Biochemist: The target is an immunity protein 40 domain-containing protein from Moraxellaceae, and its site mixes acidic side chains with tyrosines and aliphatic patches. How can an antibody cover the greasy parts while compensating polar groups for the water they lose?

The target sequence is: MPIELIQDFFVLCNDEKILILGGDIYEKLQDGQFVATYDNWYYEGYNFSESIEMANIYLNKLNEENLYVSFILNN

The starting antibody Fv is: VH: EVQLVQSGAEVKKPGESLKISCKGSGYTRNIGPVGWVRQMPGKGLEWMGIIKPYDSDTRYSPSFQGQVTISADKSITTAYLQWSSLKASDTAMYYCARSDPLGYIAYWGQGTLVTVSS VL: DIVMTQTPLSSPVTLGQPASISCRSSQSLRRRSGFTRLSWLQQRPGQPPRLLIYDASDRASGVPDRFSGSGAGTDFTLKISRVEAEDVGVYYCMQKFRSLRTFGGGTKVEIK

Predicted starting complex, target first:
Amino acid sequence: MPIELIQDFFVLCNDEKILILGGDIYEKLQDGQFVATYDNWYYEGYNFSESIEMANIYLNKLNEENLYVSFILNN
Amino acid sequence: EVQLVQSGAEVKKPGESLKISCKGSGYTRNIGPVGWVRQMPGKGLEWMGIIKPYDSDTRYSPSFQGQVTISADKSITTAYLQWSSLKASDTAMYYCARSDPLGYIAYWGQGTLVTVSS
Amino acid sequence: DIVMTQTPLSSPVTLGQPASISCRSSQSLRRRSGFTRLSWLQQRPGQPPRLLIYDASDRASGVPDRFSGSGAGTDFTLKISRVEAEDVGVYYCMQKFRSLRTFGGGTKVEIK
């Protein structure tokens, strides 16, 4: 998922009470290939709102273009 | 609280195999990455590699690639460091370390002393 | 490969006086992202390492405010404003670049 779309995704997670367990960050190269950046976070609690807040805090620190996130969810 | 408890000290001979462990405890899902660090006697810290228990994705520092195996048990909160054939130069203290939720290496085991001598 | 160079190798300090430890990376650790992936660790004698500072300047939980980190790019500094007896040990900087983490060579702080 492109980083630019995370706020819409967080609205969905909040509405559906989805627990975000973490995520991995990828960079899309000029040739269209994806490479792992090895930036990641995780959440070990059980509160869906807190999990969204942690994801939001982490992802808002990223200011590079062409970044993508692969979320780890618990539904 | 998060705690990492490592297996006990080992005295081995060259050529023997060894598998040491790092067991995590606390109220976690064991999805945080776990790394291994070598400290040779009187020397500094050396990063060996890291595993994500969630998907078993494992990355080694170049000097340790092919020298050791890092693994995790999916059914328990345990990571492992393993040698197929120990050398005298493997004599060192080995620490496990776990990533905190933001990806910083914050939690450390007590260390496992490995002694390899004839 | 990123090489982390620490100076000094040894820092004997009078109790209550400041100590300053330098770490230089062979490449810039400043990325376009807001993360500066530099940490400082403390290893007291006979103990495992302990995280002191992350992101160059942020203190880890439970770390006294006499410890401070600064720097960006290639040059980073750990300062202890007033050295106490419990601060004796070896201090390491550590960086992360993609999957690779690298330690500096360490700086021994001791009371003279």

Structural biologist: All the structures and binding effects we discuss are computed, with none measured. H: and L: mark the antibody's heavy and light chains, target residues have no prefix, and numbering is sequential along each chain. The template is the best design so far.

Biochemist: What comes of isoleucine in place of H:Arg29 and methionine in place of H:Gly32, both in CDR-H1?

Structural biologist: That design is far inferior by the score. Arginine hydrogen-bonds to the backbone of Tyr43, Glu44 and Gly45, which isoleucine's side chain cannot do, though it still touches Leu21. Methionine lies against Tyr42, while H:Ser99 loses its backbone bond there. Either mutation could be responsible.

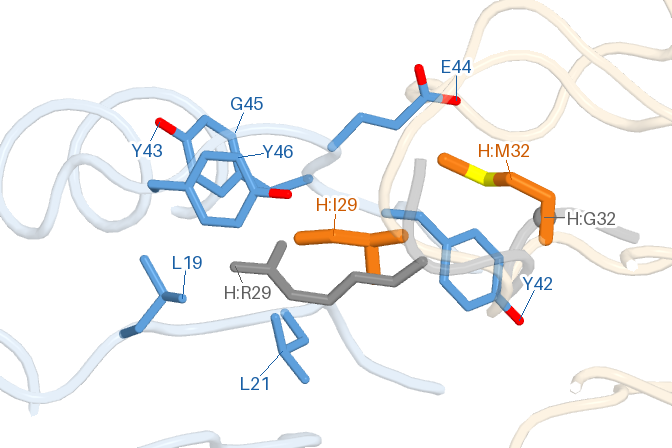
Isoleucine in place of H:Arg29 and methionine in place of H:Gly32, with old side chains gray, new ones orange, and target residues including Tyr42 and Glu44 blue. Here and below, any dashes link polar atoms that lie close in one sampled model; only those that persist from model to model count as bonds in the text.

Biochemist: And arginine in place of H:Tyr54 in CDR-H2, with phenylalanine in place of H:Ile105 in CDR-H3?

Structural biologist: This one is superior by the score and becomes the template. Arginine rests on Ile72 as tyrosine did, and neither residue at H:105 steadily touches the target. H:Ile31 gains Ile72 packing and a backbone bond to Asn40, so the benefit may be indirect.

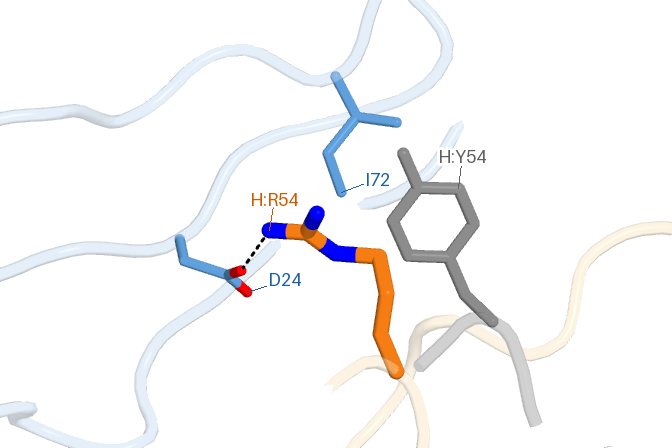
Arginine in place of H:Tyr54, with Asp24 and Ile72.

Biochemist: What about tyrosine in place of H:Lys52 and tryptophan in place of H:Arg59, in CDR-H2?

Structural biologist: By the score, it is far inferior to the template. Both rings meet Tyr38, but lysine's salt bridge to Asp24 and hydrogen bond to Tyr26 disappear, as do H:Thr28's bonds to Glu44. Aromatic packing apparently cannot repay those polar losses.

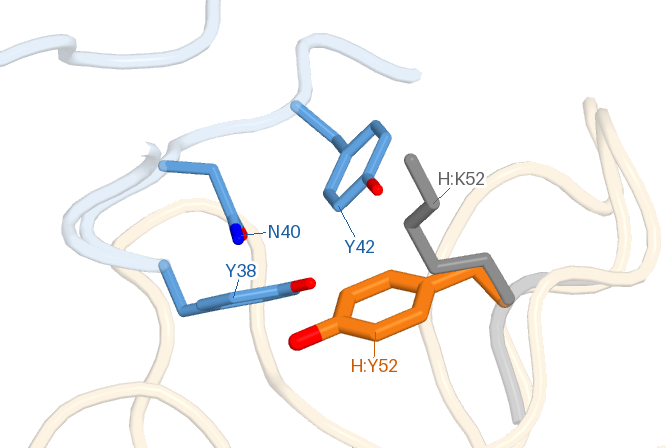
Tyrosine in place of H:Lys52 near Tyr38, with the old binder overlaid on the new pose.

Biochemist: Suppose we have asparagine in place of H:Ile31, glycine in place of L:Arg37 and leucine in place of L:Ser99?

Structural biologist: The result is inferior by the score. Asparagine gives up isoleucine's hydrophobic fit against Leu21, Tyr42 and Ile72, and glycine removes a CDR-L1 salt bridge to Asp39, although L:Arg31 forms one. In CDR-L3, leucine trades Tyr38 for Val35 and Thr37.

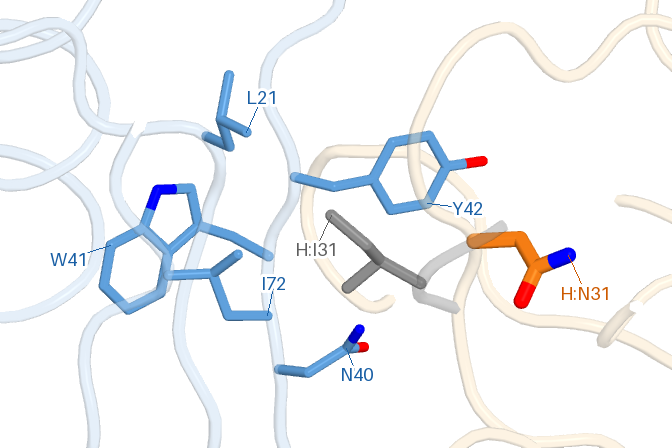
Asparagine in place of H:Ile31, with Leu21, Tyr42 and Ile72.

Biochemist: How about arginine in place of H:Ser99, asparagine in place of L:Ser33 and leucine in place of L:Phe35?

Structural biologist: That combination is inferior by the score. Arginine reaches from CDR-H3 to Tyr38, Asp39 and Asn40, but H:Ile31 loses Leu21, Ile72 and its Asn40 bond, perhaps outweighing the gains. In CDR-L1, leucine keeps the Lys61 contact, while asparagine finds no steady partner.

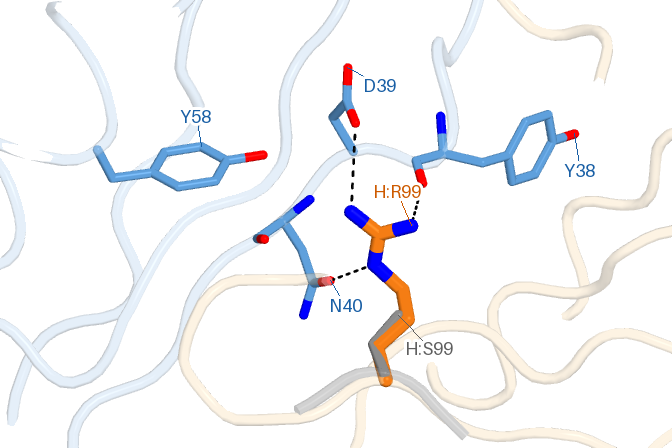
Arginine in place of H:Ser99, with Tyr38, Asp39 and Asn40.

Biochemist: And serine in place of L:Phe35, with methionine in place of L:Lys96?

Structural biologist: It is about level by the score, so the template stays. Serine still touches Lys61. Methionine forfeits a CDR-L3 salt bridge to Asp39, but L:Arg31 picks up that carboxylate, which may compensate.

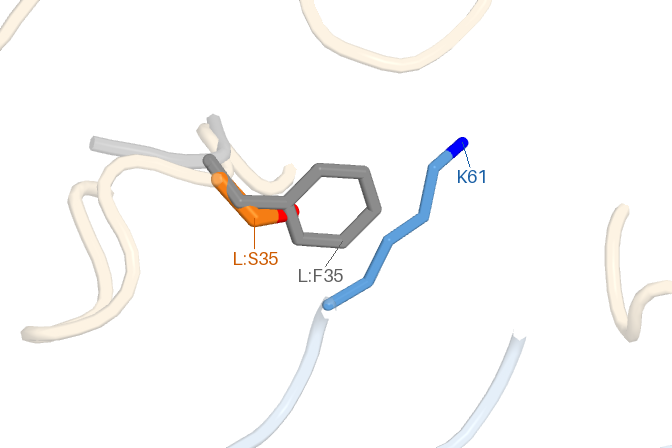
Serine in place of L:Phe35, with Lys61.

Biochemist: What happens with tryptophan in place of H:Arg59, asparagine in place of H:Ser99 and tyrosine in place of L:Phe35?

Structural biologist: The design is superior by the score, and all three carry forward. Tryptophan preserves the Tyr38 contacts, asparagine keeps the backbone bond to Tyr42, and tyrosine covers Leu62 as well as Lys61. No mutation earns sole credit, but tolerance of tryptophan here suggests that replacing H:Lys52 causes the earlier drop.

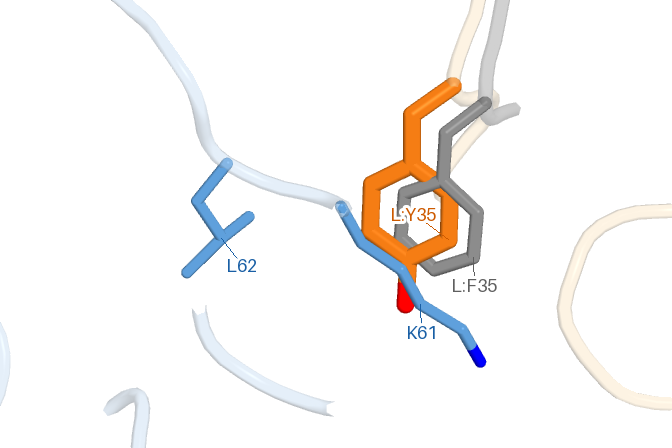
Tyrosine in place of L:Phe35, with Lys61 and Leu62.

Biochemist: What of tyrosine in place of H:Arg29 and histidine in place of L:Arg31?

Structural biologist: By the score, that pair is inferior. Tyrosine retains Leu21 but lacks arginine's side-chain bonds to the target backbone. Histidine, in CDR-L1, touches Asn63 and Glu64 without the former Glu64 salt bridge. Both replace polar bonds with simple contact, plausibly a poor exchange here.

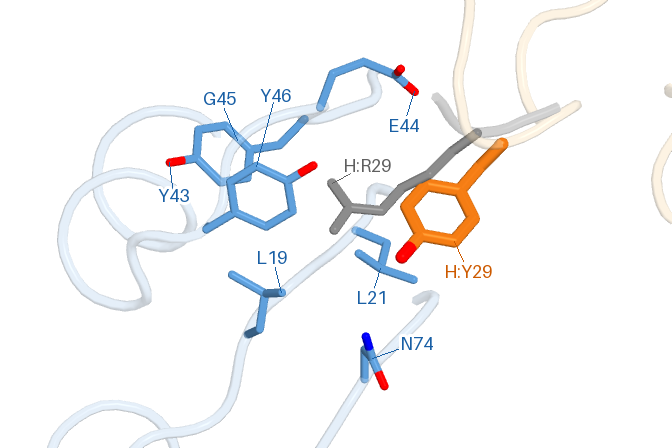
Tyrosine in place of H:Arg29, with Leu21, Tyr43, Glu44 and Gly45.

Biochemist: And alanine in place of H:Gly32, with valine in place of H:Pro33, in CDR-H1?

Structural biologist: This design is superior by the score and takes over as template. Alanine settles against Tyr42, which glycine only grazed, and valine meets Tyr38 whereas proline met Asn40. H:Ile31 regains its Asn40 bond, and H:Arg98 bonds to Tyr42. Small nonpolar groups seem to fit beside these rings.

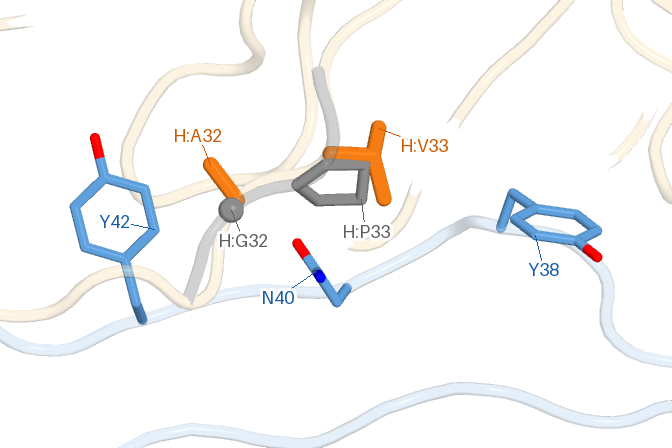
Alanine in place of H:Gly32 and valine in place of H:Pro33, with Tyr38, Asn40 and Tyr42.

Biochemist: How does valine in place of H:Ala32 fare with glycine in place of L:Arg37?

Structural biologist: It is far inferior by the score. Valine loses the Tyr42 packing, perhaps because its branch fits poorly, and H:Ile31's Asn40 bond goes too. Glycine again removes an Asp39 salt bridge, so the cost may be shared.

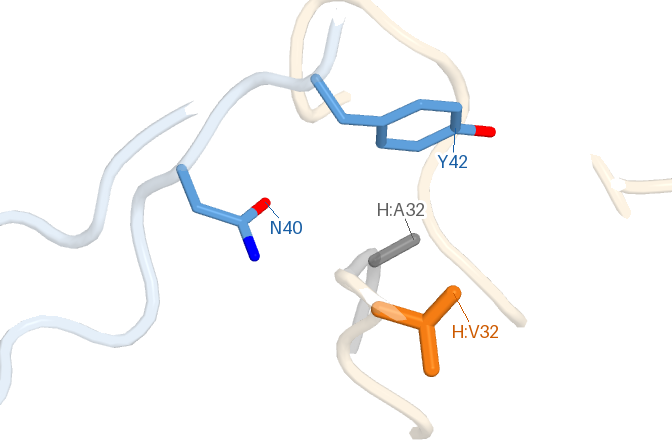
Valine in place of H:Ala32, with Asn40 and Tyr42.

Biochemist: What about leucine in place of H:Asn99 and glutamate in place of L:Tyr35?

Structural biologist: Together they are inferior by the score. Leucine touches Asn40, but the hydrogen bonds from this position to Asn40 and Tyr42 vanish. Glutamate keeps Lys61 packing and adds Asn63 contacts, yet forms no salt bridge that might repay its desolvation.

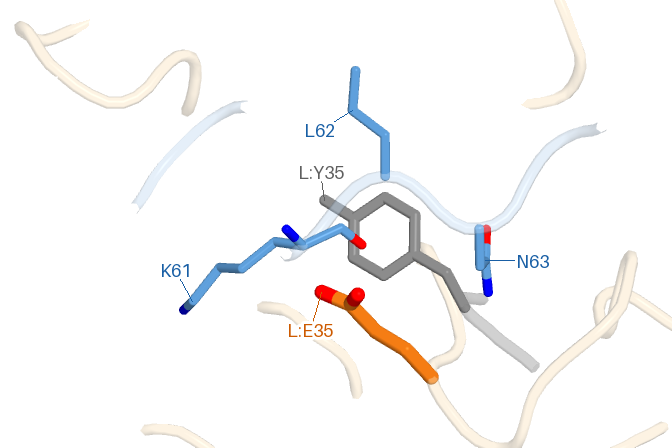
Glutamate in place of L:Tyr35, with Lys61, Leu62 and Asn63.

Biochemist: And isoleucine in place of H:Ala32, with methionine in place of L:Lys96?

Structural biologist: That design is inferior by the score. Isoleucine only brushes Asn40 and Tyr42, and neighbouring residues lose bonds to Glu44 and Asn40. Methionine drops its Asp39 bridge, but since it also appears in the level design, I suspect the bulk at H:32.

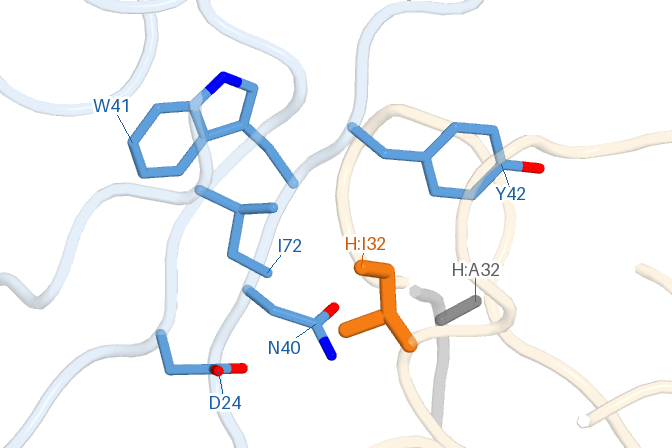
Isoleucine in place of H:Ala32, with Asn40 and Tyr42.

Biochemist: What follows from lysine in place of H:Arg29, histidine in place of H:Ala32 and phenylalanine in place of H:Lys52?

Structural biologist: By the score, the trio is far inferior. Lysine keeps the charge but loses the backbone network, suggesting that arginine's multiple, spread-out donors matter. Histidine maintains Tyr42 contact, while phenylalanine abandons the Tyr26 bond and sets a nonpolar ring against Asp24.

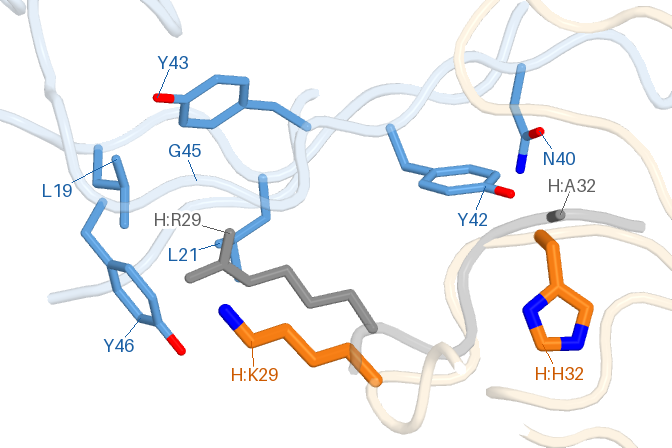
Lysine in place of H:Arg29 and histidine in place of H:Ala32, with Leu21, Tyr42 and Tyr43.

Biochemist: And tryptophan in place of H:Val33, with lysine in place of L:Arg32?

Structural biologist: This is inferior by the score. Tryptophan spans Tyr38 and Asn40 but may crowd CDR-H2, since H:Lys52 loses Tyr26 and Tyr38, and H:Arg54 loses Ile72. In CDR-L1, lysine exchanges a Glu65 salt bridge for Glu64 packing.

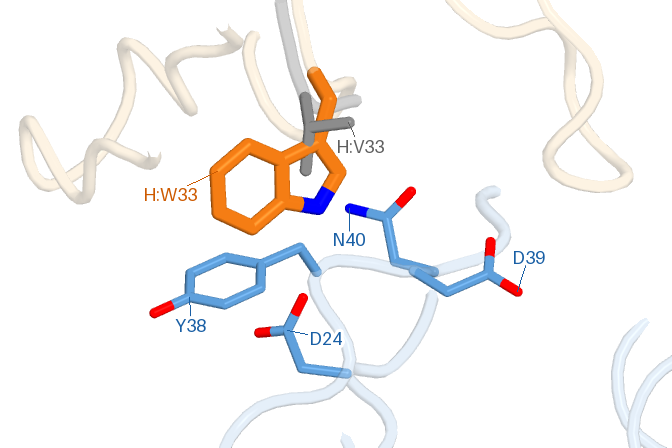
Tryptophan in place of H:Val33, with Tyr38 and Asn40.

Biochemist: How about lysine in place of H:Asn99 and glutamate in place of H:Asp100, in CDR-H3?

Structural biologist: The pair is inferior by the score. Lysine bonds to the Tyr38 backbone instead of Asn40, and L:Arg101 loses its Thr37 and Asp39 interactions, possibly through competition between positive charges. Glutamate, like aspartate, scarcely reaches Tyr42.

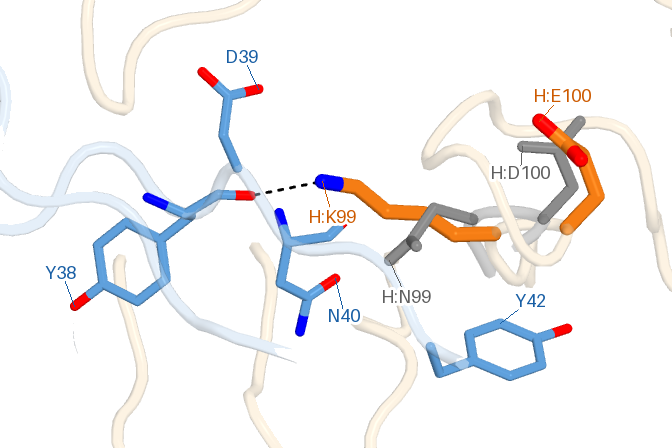
Lysine in place of H:Asn99 and glutamate in place of H:Asp100, with Tyr38, Asp39, Asn40 and Tyr42.

Biochemist: Which design is best overall?

Structural biologist: The template carrying H:Ala32, H:Val33, H:Arg54, H:Trp59, H:Asn99, H:Phe105 and L:Tyr35. It is far superior to the start by the score, with a confidently predicted interface.

Its sequence is: VH: EVQLVQSGAEVKKPGESLKISCKGSGYTRNIAVVGWVRQMPGKGLEWMGIIKPRDSDTWYSPSFQGQVTISADKSITTAYLQWSSLKASDTAMYYCARNDPLGYFAYWGQGTLVTVSS VL: DIVMTQTPLSSPVTLGQPASISCRSSQSLRRRSGYTRLSWLQQRPGQPPRLLIYDASDRASGVPDRFSGSGAGTDFTLKISRVEAEDVGVYYCMQKFRSLRTFGGGTKVEIK

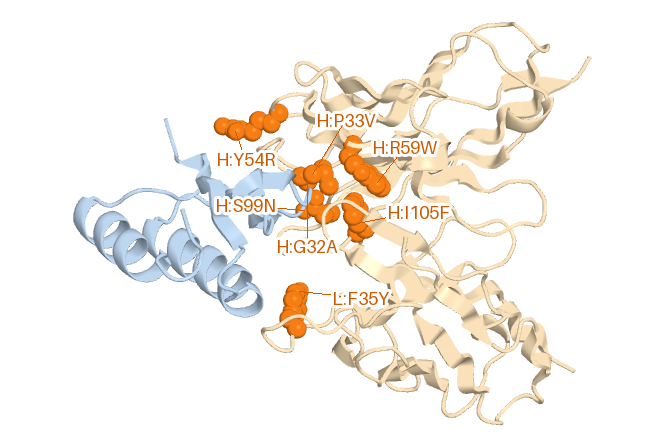
The final complex, with the target pale blue, the binder pale orange and side chains differing from the start as orange spheres.

Biochemist: So what does this target want from a binder?

Structural biologist: The predictions favor close packing around Tyr38 and Tyr42, with isoleucine at H:31, alanine at H:32 and valine at H:33, and they accommodate aromatics at H:59 and L:35. They also favor well-placed donors: arginine at H:29 for the Tyr43 to Gly45 backbone, lysine at H:52 for Tyr26, and asparagine at H:99 for Asn40. Light-chain arginines, including L:Arg37, L:Arg31 and L:Arg32, pair with Asp39, Glu64 and Glu65 respectively.

Because the mutations come in groups, each preference is an inference. Still, the predictions discourage anything larger than alanine at H:32, a big ring at H:33, long cations or leucine at H:99, and giving up the polar bonds of H:Arg29, H:Lys52 or L:Arg37.